# Tuning an antibody Fv against a Helicobacter HP0268 domain

The starting design was an antibody Fv modelled against an HP0268 domain-containing protein from Helicobacter. All structures and binding effects here were computed, and only experiments could confirm them. Numbering is sequential along each chain.

Target sequence: MDIKLAREHINQKPVKIAIKKLEEMLEAKKTDIFYCDKENSHKEITNLIEYFAKKGKHAYCREVRYGLDEGDYMYEIHIM

Starting design: VH: EVQLVESGGGLVQPGGSLRLSCAASGFTFKYAYIHWVRQAPGKGLEWVGWIETKDGSTDYADSVKGRFTISADTSKNTAYLQMNSLRAEDTAVYYCARGIPFFAYWGQGTLVTVSS VL: DIQMTQSPSSLSASVGDRVTITCRASQDVYDLLAWYQQKPGKAPKLLIYSADTLESGVPSRFSGSGSGTDFTLTISSLQPEDFATYYCQQSDGSLITFGQGTKVEIK

Predicted starting complex, target first:
Amino acid sequence: MDIKLAREHINQKPVKIAIKKLEEMLEAKKTDIFYCDKENSHKEITNLIEYFAKKGKHAYCREVRYGLDEGDYMYEIHIM
Amino acid sequence: EVQLVESGGGLVQPGGSLRLSCAASGFTFKYAYIHWVRQAPGKGLEWVGWIETKDGSTDYADSVKGRFTISADTSKNTAYLQMNSLRAEDTAVYYCARGIPFFAYWGQGTLVTVSS
Amino acid sequence: DIQMTQSPSSLSASVGDRVTITCRASQDVYDLLAWYQQKPGKAPKLLIYSADTLESGVPSRFSGSGSGTDFTLTISSLQPEDFATYYCQQSDGSLITFGQGTKVEIK
Repeated sequence: MDIKLAREHINQKPVKIAIKKLEEMLEAKKTDIFYCDKENSHKEITNLIEYFAKKGKHAYCREVRYGLDEGDYMYEIHIM
Repeated sequence: EVQLVESGGGLVQPGGSLRLSCAASGFTFKYAYIHWVRQAPGKGLEWVGWIETKDGSTDYADSVKGRFTISADTSKNTAYLQMNSLRAEDTAVYYCARGIPFFAYWGQGTLVTVSS
Repeated sequence: DIQMTQSPSSLSASVGDRVTITCRASQDVYDLLAWYQQKPGKAPKLLIYSADTLESGVPSRFSGSGSGTDFTLTISSLQPEDFATYYCQQSDGSLITFGQGTKVEIK
């Protein structure tokens, strides 16, 4: 199962990464916060939340605005 | 328009300290990964470390761990690189960059010279 | 730590030539690899990310390929403005590392 990481700018194609690889990356970088692209479907976000729930963790997701345009949002994911 | 502007470079003696600033604009600073990358004269790029600006998490390359500290002030949209116990091999242009896993935005760099 | 080794360290080529630069990782980095172009006195510029995806505004003569440990940047028809140093960068899991760079000179 893959998740799309937040794009750096509107004309960029989002980076896709396997959820398992993302977990390994977060552990190595010692951070619990990452940002997912707006193009992730509800199902893709739910799969992410369920992946971490099976590991006894809560994935909290919220929209955050990072620019002036209406489309300049992403999902902030916090793993606790 | 995303912009990153480094400042604070200059000449410093070995064993000295210097603080660099990375002033950010054009994006929401508290939702970012900010990196420091340096380049010694005539040499390649070397990653120095990063900060996740919301929770303050950091990590560092082994070559600077224990001597350099990255911090951020979200009220000023600025990341900092505090460099202590400077050595001649720390002489480089220091860039700040934004992104993960890859860096789409870079500042123009600030030169640090460590010399007697 | 993941070591990134670029080859060659430098090259000279004529306008119109096909240029190939390689990057080898000391362990599997999957497709978590980028290529940067740096011109003298300037910051690096992202060219290719996720091994094979062109950054916005980058000419189509640039392409990336590979996965795992072996990666290639290709310039299909070298132009005078492609004089620069090129770096690969991995972002798999641990510390971020760059290759040592490849300097491309136009004859």

Heavy-chain CDR-H1 and CDR-H2 lay across the target's strands, around Ile33 and Tyr35. CDR-H3 reached the target's loop residues Leu5, Glu8, His9 and Val15, plus helical Lys29. The light chain covered target residues Asn11 to Val15 and helical Lys21.

## Round 1: heavy-chain position 57

Lysine went in place of heavy-chain Ser57, a CDR-H2 residue that grazed target Lys30 and Thr31. Predicted affinity was level with the running best, so the change was dropped. The lysine formed a salt bridge with target Asp32, but an exposed ion pair may barely repay the cost of shedding water.

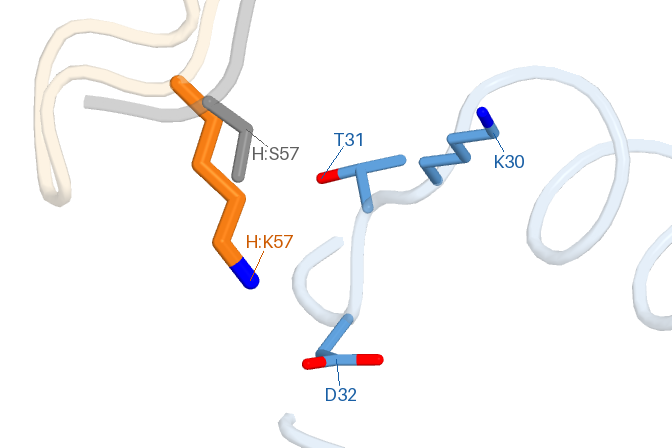
Lysine (orange) in place of heavy-chain Ser57 (gray), with target Lys30, Thr31 and Asp32 (blue). Dashes in these pictures mark polar contacts in a single prediction; the description keeps to bonds found in a majority of the models.

## Round 2: heavy-chain and light-chain positions 55

Tyrosine went in place of heavy-chain Asp55, which rested on target Ile33, and arginine in place of light-chain Glu55, which hydrogen-bonded to target His9 and Gln12. The variant's modelled affinity was far lower, and it was discarded. No reliable binding pose emerged. Either the added bulk or the charge reversal could have been responsible.

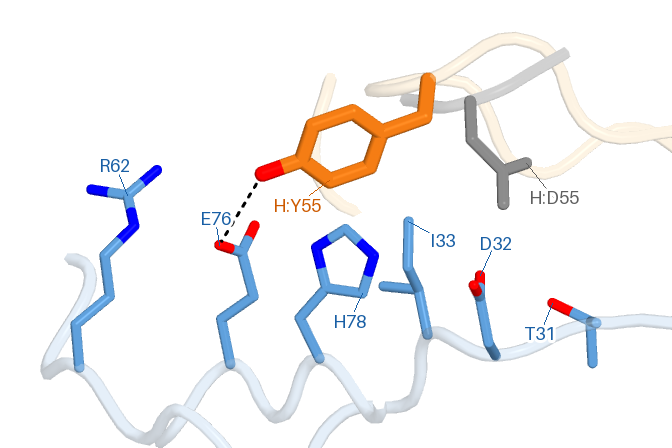
Tyrosine in place of heavy-chain Asp55, with target Thr31, Asp32, Ile33, Arg62, Glu76 and His78.

## Round 3: heavy-chain position 105

Proline went in place of heavy-chain Tyr105, which lay against target Glu8 and His9 at the end of CDR-H3. The computed effect was strongly unfavorable, and tyrosine stayed. The complex could not be modelled with confidence. Proline restricts the backbone and lacks an amide hydrogen, so it may have distorted the loop's base.

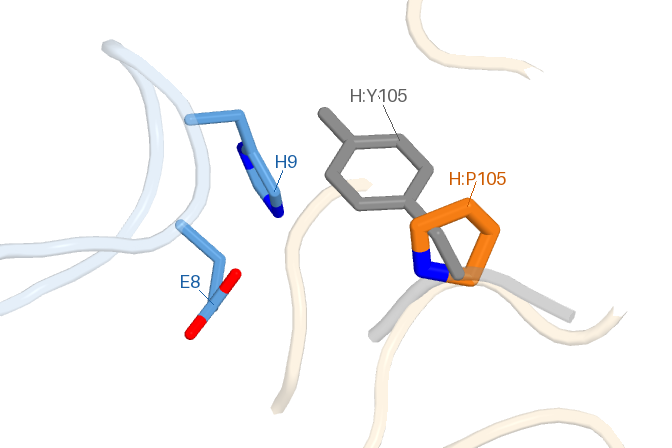
Proline in place of heavy-chain Tyr105, overlaid on the earlier pose beside target Glu8 and His9.

## Round 4: light-chain position 55

Glutamine went in place of light-chain Glu55, the CDR-L2 partner of target His9 and Gln12. A large loss of affinity was predicted, with no dependable pose, so glutamate was retained. Glutamine is similar in size but neutral, which suggests that these hydrogen bonds needed a charged acceptor. That would also fit the arginine in round 2.

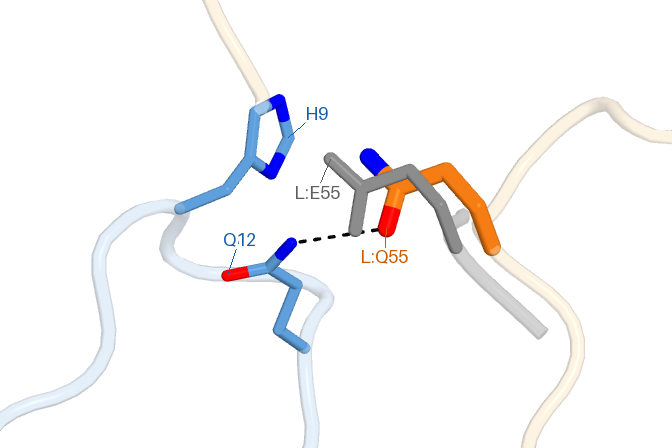
Glutamine in place of light-chain Glu55, with target His9 and Gln12.

## Round 5: heavy-chain position 31 and light-chain position 56

Aspartate went in place of heavy-chain Tyr31, which nestled against target Tyr35, Val64 and Met74. Asparagine went in place of light-chain Ser56, which touched target Asn11. Expected affinity fell far below the running best, and neither change was kept. The variant found no convincing pose. A small charged group would suit that hydrophobic patch poorly, although neither change was tested alone.

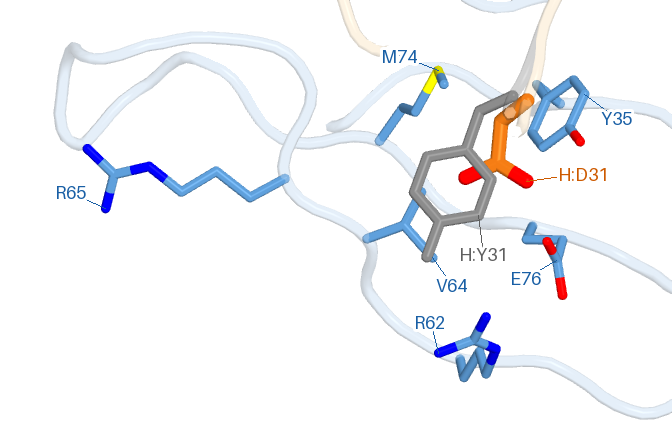
Aspartate in place of heavy-chain Tyr31, overlaid on the earlier pose near target Tyr35, Val64 and Met74.

## Round 6: light-chain position 30

Aspartate went in place of light-chain Tyr30, which leaned on target Lys21 from CDR-L1. The predicted effect was neutral, and the running best stood. Aspartate hardly reached the lysine and made no salt bridge, so the ring's contact was probably dispensable.

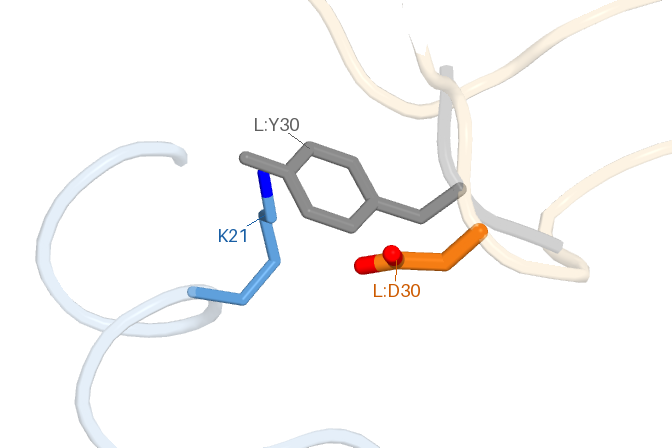
Aspartate in place of light-chain Tyr30, with target Lys21.

## Round 7: light-chain position 93

Serine went in place of light-chain Gly93, which brushed target Ala28 and Lys29 from CDR-L3. The model gave about the same affinity, so glycine stayed. Serine made no lasting target contact. Hydrogen bonds appeared between CDR-H2 and target Lys30 and Thr31, apparently without net benefit.

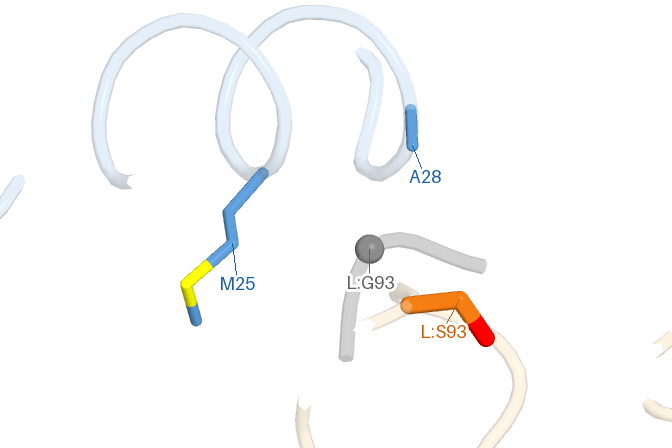
Serine in place of light-chain Gly93, with target Met25 and Ala28.

## Round 8: heavy-chain position 54

Arginine went in place of heavy-chain Lys54, which lay on target Ile33 and formed a salt bridge with Glu76, close to the target's like-charged Arg62. Predicted affinity was higher, and this became the running best.

Arginine kept the same partners, while heavy-chain Glu52 moved its hydrogen bond from target Tyr35 to Thr31. The contacts do not clearly explain the gain, though the broad guanidinium group may have paired better with Glu76.

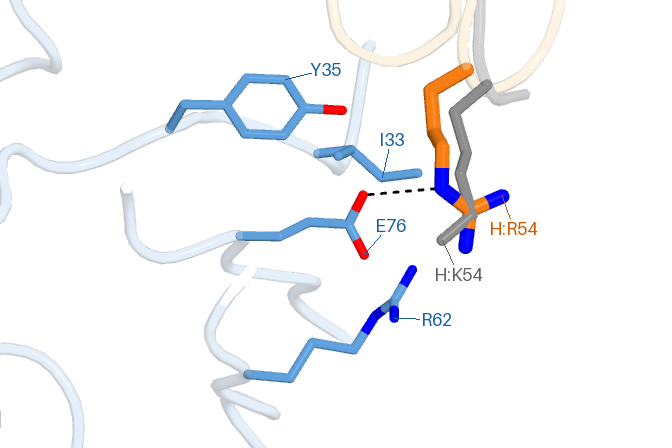
Arginine in place of heavy-chain Lys54, with target Ile33, Tyr35, Arg62 and Glu76.

## Round 9: heavy-chain position 99

Threonine went in place of heavy-chain Gly99, which only skimmed target Glu8. The change was computed to be very unfavorable and was dropped. No trustworthy pose remained. CDR-H3 may have needed glycine's backbone freedom, or lacked room for a branched side chain.

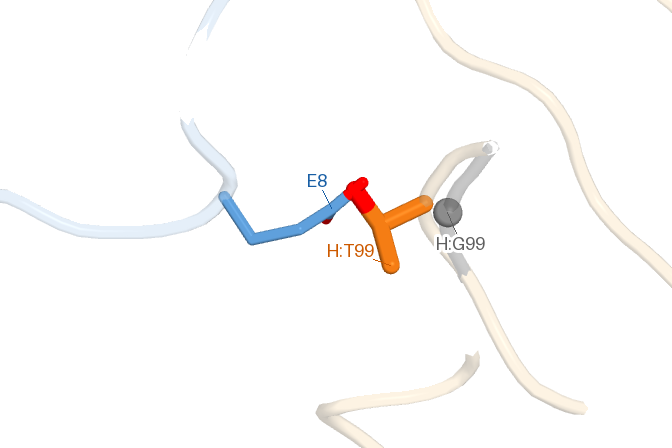
Threonine in place of heavy-chain Gly99, overlaid on the earlier pose beside target Glu8.

## Round 10: heavy-chain position 59

Methionine went in place of heavy-chain Asp59, which had only marginal contact with target Ala28. The variant showed a large loss in predicted affinity and was set aside. Its placement on the target became uncertain. So faint a contact does not explain this, though the acid may have complemented the target's nearby lysines.

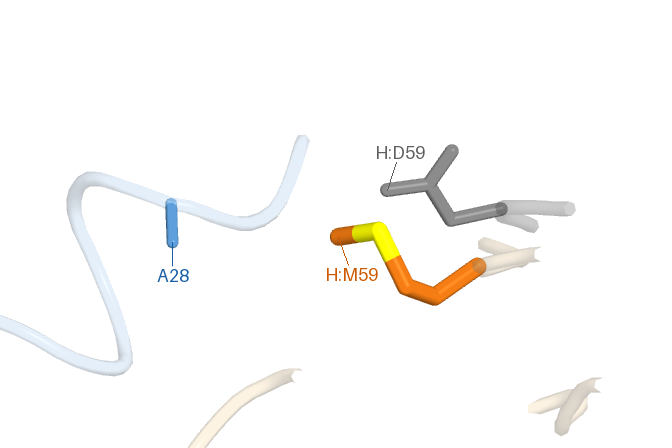
Methionine in place of heavy-chain Asp59, with target Ala28.

## Round 11: heavy-chain positions 55 and 100

Glutamate went in place of heavy-chain Asp55, still resting on target Ile33. Phenylalanine went in place of heavy-chain Ile100, which touched target Lys29 and hydrogen-bonded to Glu8 through its backbone. Modelled affinity was far higher, and both changes entered the running best.

Phenylalanine kept those contacts and added target Leu5 and Met25, while light-chain Leu32 also reached Met25. The glutamate stayed on Ile33 but approached the target's like-charged Asp32. Better hydrophobic filling is a plausible reason, but the gain belongs to the pair.

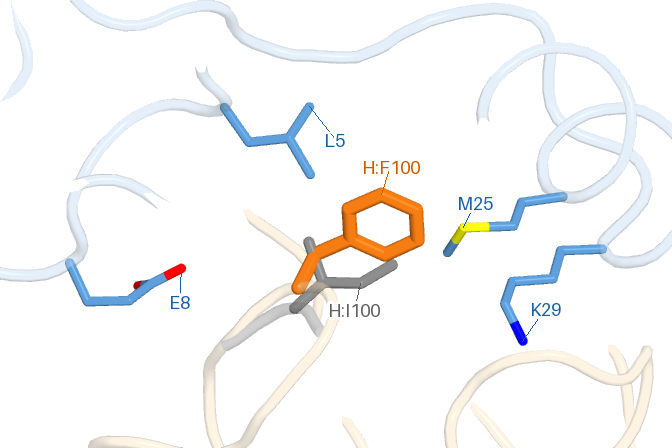
Phenylalanine in place of heavy-chain Ile100, with target Leu5, Glu8, Met25 and Lys29.

## Round 12: heavy-chain positions 28 and 100

Alanine went in place of heavy-chain Thr28, which lay on target Tyr66 and hydrogen-bonded to the backbone of Arg65 and Tyr66. Isoleucine returned in place of heavy-chain Phe100, which touched target Leu5, Met25 and Lys29. The predicted effect was strongly unfavorable, and both changes were discarded.

Alanine still touched Tyr66 but lost the hydrogen bonds, and isoleucine fell short of Leu5. Either loss could have contributed.

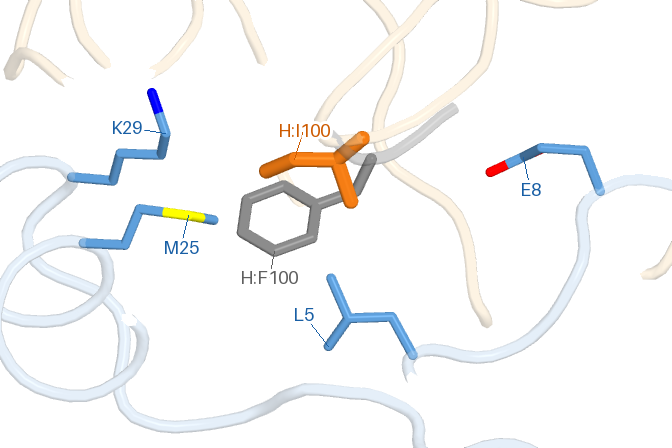
Isoleucine in place of heavy-chain Phe100, with target Leu5, Glu8, Met25 and Lys29.

## Round 13: heavy-chain position 105

Aspartate went in place of heavy-chain Tyr105, the ring against target Glu8 and His9. Computed affinity roughly matched the running best, which stayed unchanged.

Aspartate hydrogen-bonded to His9, while heavy-chain Thr28 lost its hydrogen bonds to the target backbone. The ring thus seemed replaceable, pointing to backbone distortion as the problem in round 3. Tolerating the Thr28 loss also hinted that position 100 mattered in round 12.

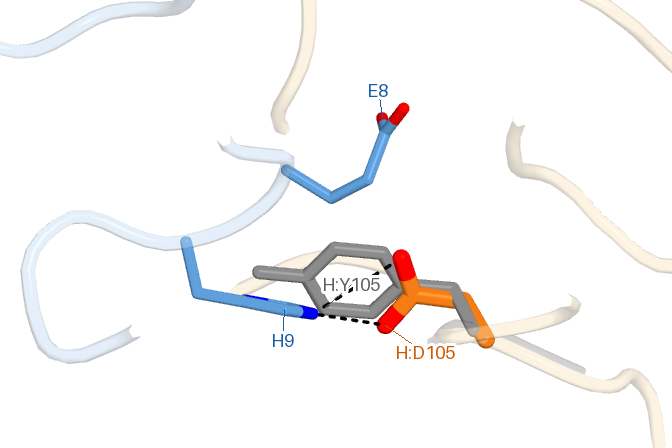
Aspartate in place of heavy-chain Tyr105, with target Glu8 and His9.

## Round 14: light-chain positions 32 and 93

Asparagine went in place of light-chain Leu32, which sat against target Lys21 and Met25. Leucine went in place of light-chain Gly93, whose backbone now hydrogen-bonded to target Lys29. Expected affinity was far lower, and neither change was carried forward.

Asparagine only grazed target Lys16 and Lys21, and the new leucine met target Glu24. Heavy-chain Trp50 and Phe100 both lost contact with Lys29. Lost hydrophobic contact, or more bulk than the tolerated serine at position 93, may have unsettled the fit along the helix.

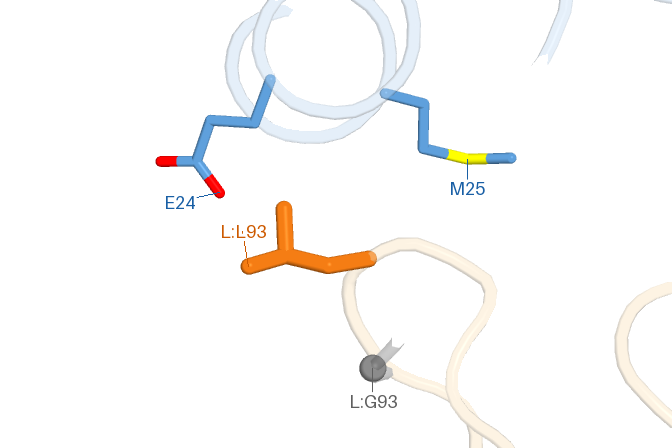
Leucine in place of light-chain Gly93, with target Glu24 and Met25.

## Round 15: heavy-chain position 101

Leucine went in place of heavy-chain Pro101, which touched target Leu5 and Val15 from CDR-H3. The predicted effect was favorable, and the change was kept.

Leucine contacted Leu5 and Met25, while heavy-chain Phe100 gave up Met25 and its backbone bond to target Glu8. Heavy-chain Asp59 gained a salt bridge with target Lys30. The longer side chain probably fitted the hydrophobic patch better, though a freer backbone may also have helped.

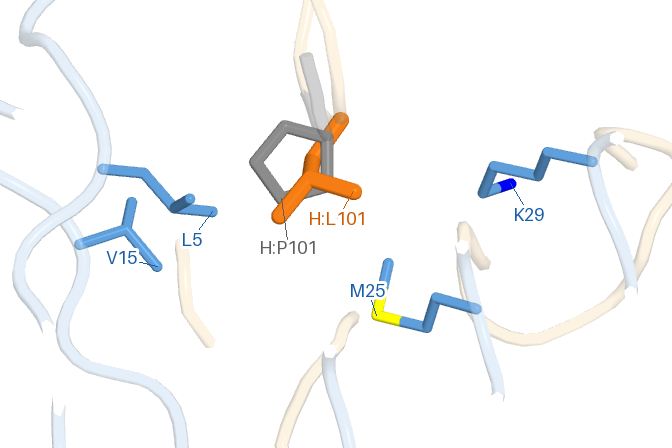
Leucine in place of heavy-chain Pro101, with target Leu5, Val15, Met25 and Lys29.

## The final design

The best design overall carried heavy-chain Arg54, Glu55, Phe100 and Leu101, with the light chain unchanged. It was predicted to bind far better than the start, through a confidently modelled interface.

Final design: VH: EVQLVESGGGLVQPGGSLRLSCAASGFTFKYAYIHWVRQAPGKGLEWVGWIETREGSTDYADSVKGRFTISADTSKNTAYLQMNSLRAEDTAVYYCARGFLFFAYWGQGTLVTVSS VL: DIQMTQSPSSLSASVGDRVTITCRASQDVYDLLAWYQQKPGKAPKLLIYSADTLESGVPSRFSGSGSGTDFTLTISSLQPEDFATYYCQQSDGSLITFGQGTKVEIK

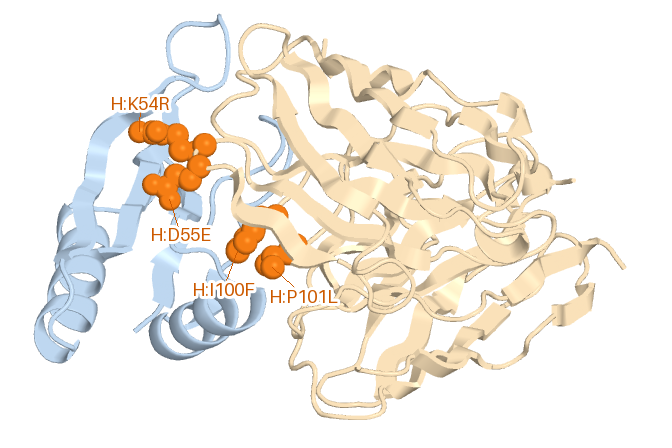
The final complex, with the target pale blue, the binder pale orange and the side chains that differ from the start as orange spheres.

## What this target wants

The predictions favor sizeable hydrophobic side chains against the target's Leu5, Met25 and Lys29, supplied by heavy-chain Phe100 and Leu101 and flanked by light-chain Leu32. On the strands, they favor heavy-chain Arg54 opposite target Glu76 and, less certainly, an aromatic at heavy-chain 31 over target Tyr35, Val64 and Met74.

They also favor acids at light-chain 55, facing target His9 and Gln12, and at heavy-chain 59, near target Lys30. Heavy-chain Glu55 ended up hydrogen-bonded to target His78, but its contribution was never isolated.

The changes to avoid, by these models, are removing the charge at light-chain 55 or heavy-chain 59, threonine in place of heavy-chain Gly99, and proline at heavy-chain 105. Bulk at light-chain 93 is also suspect. Extra polar contacts from heavy-chain 57 or 105 brought no predicted gain.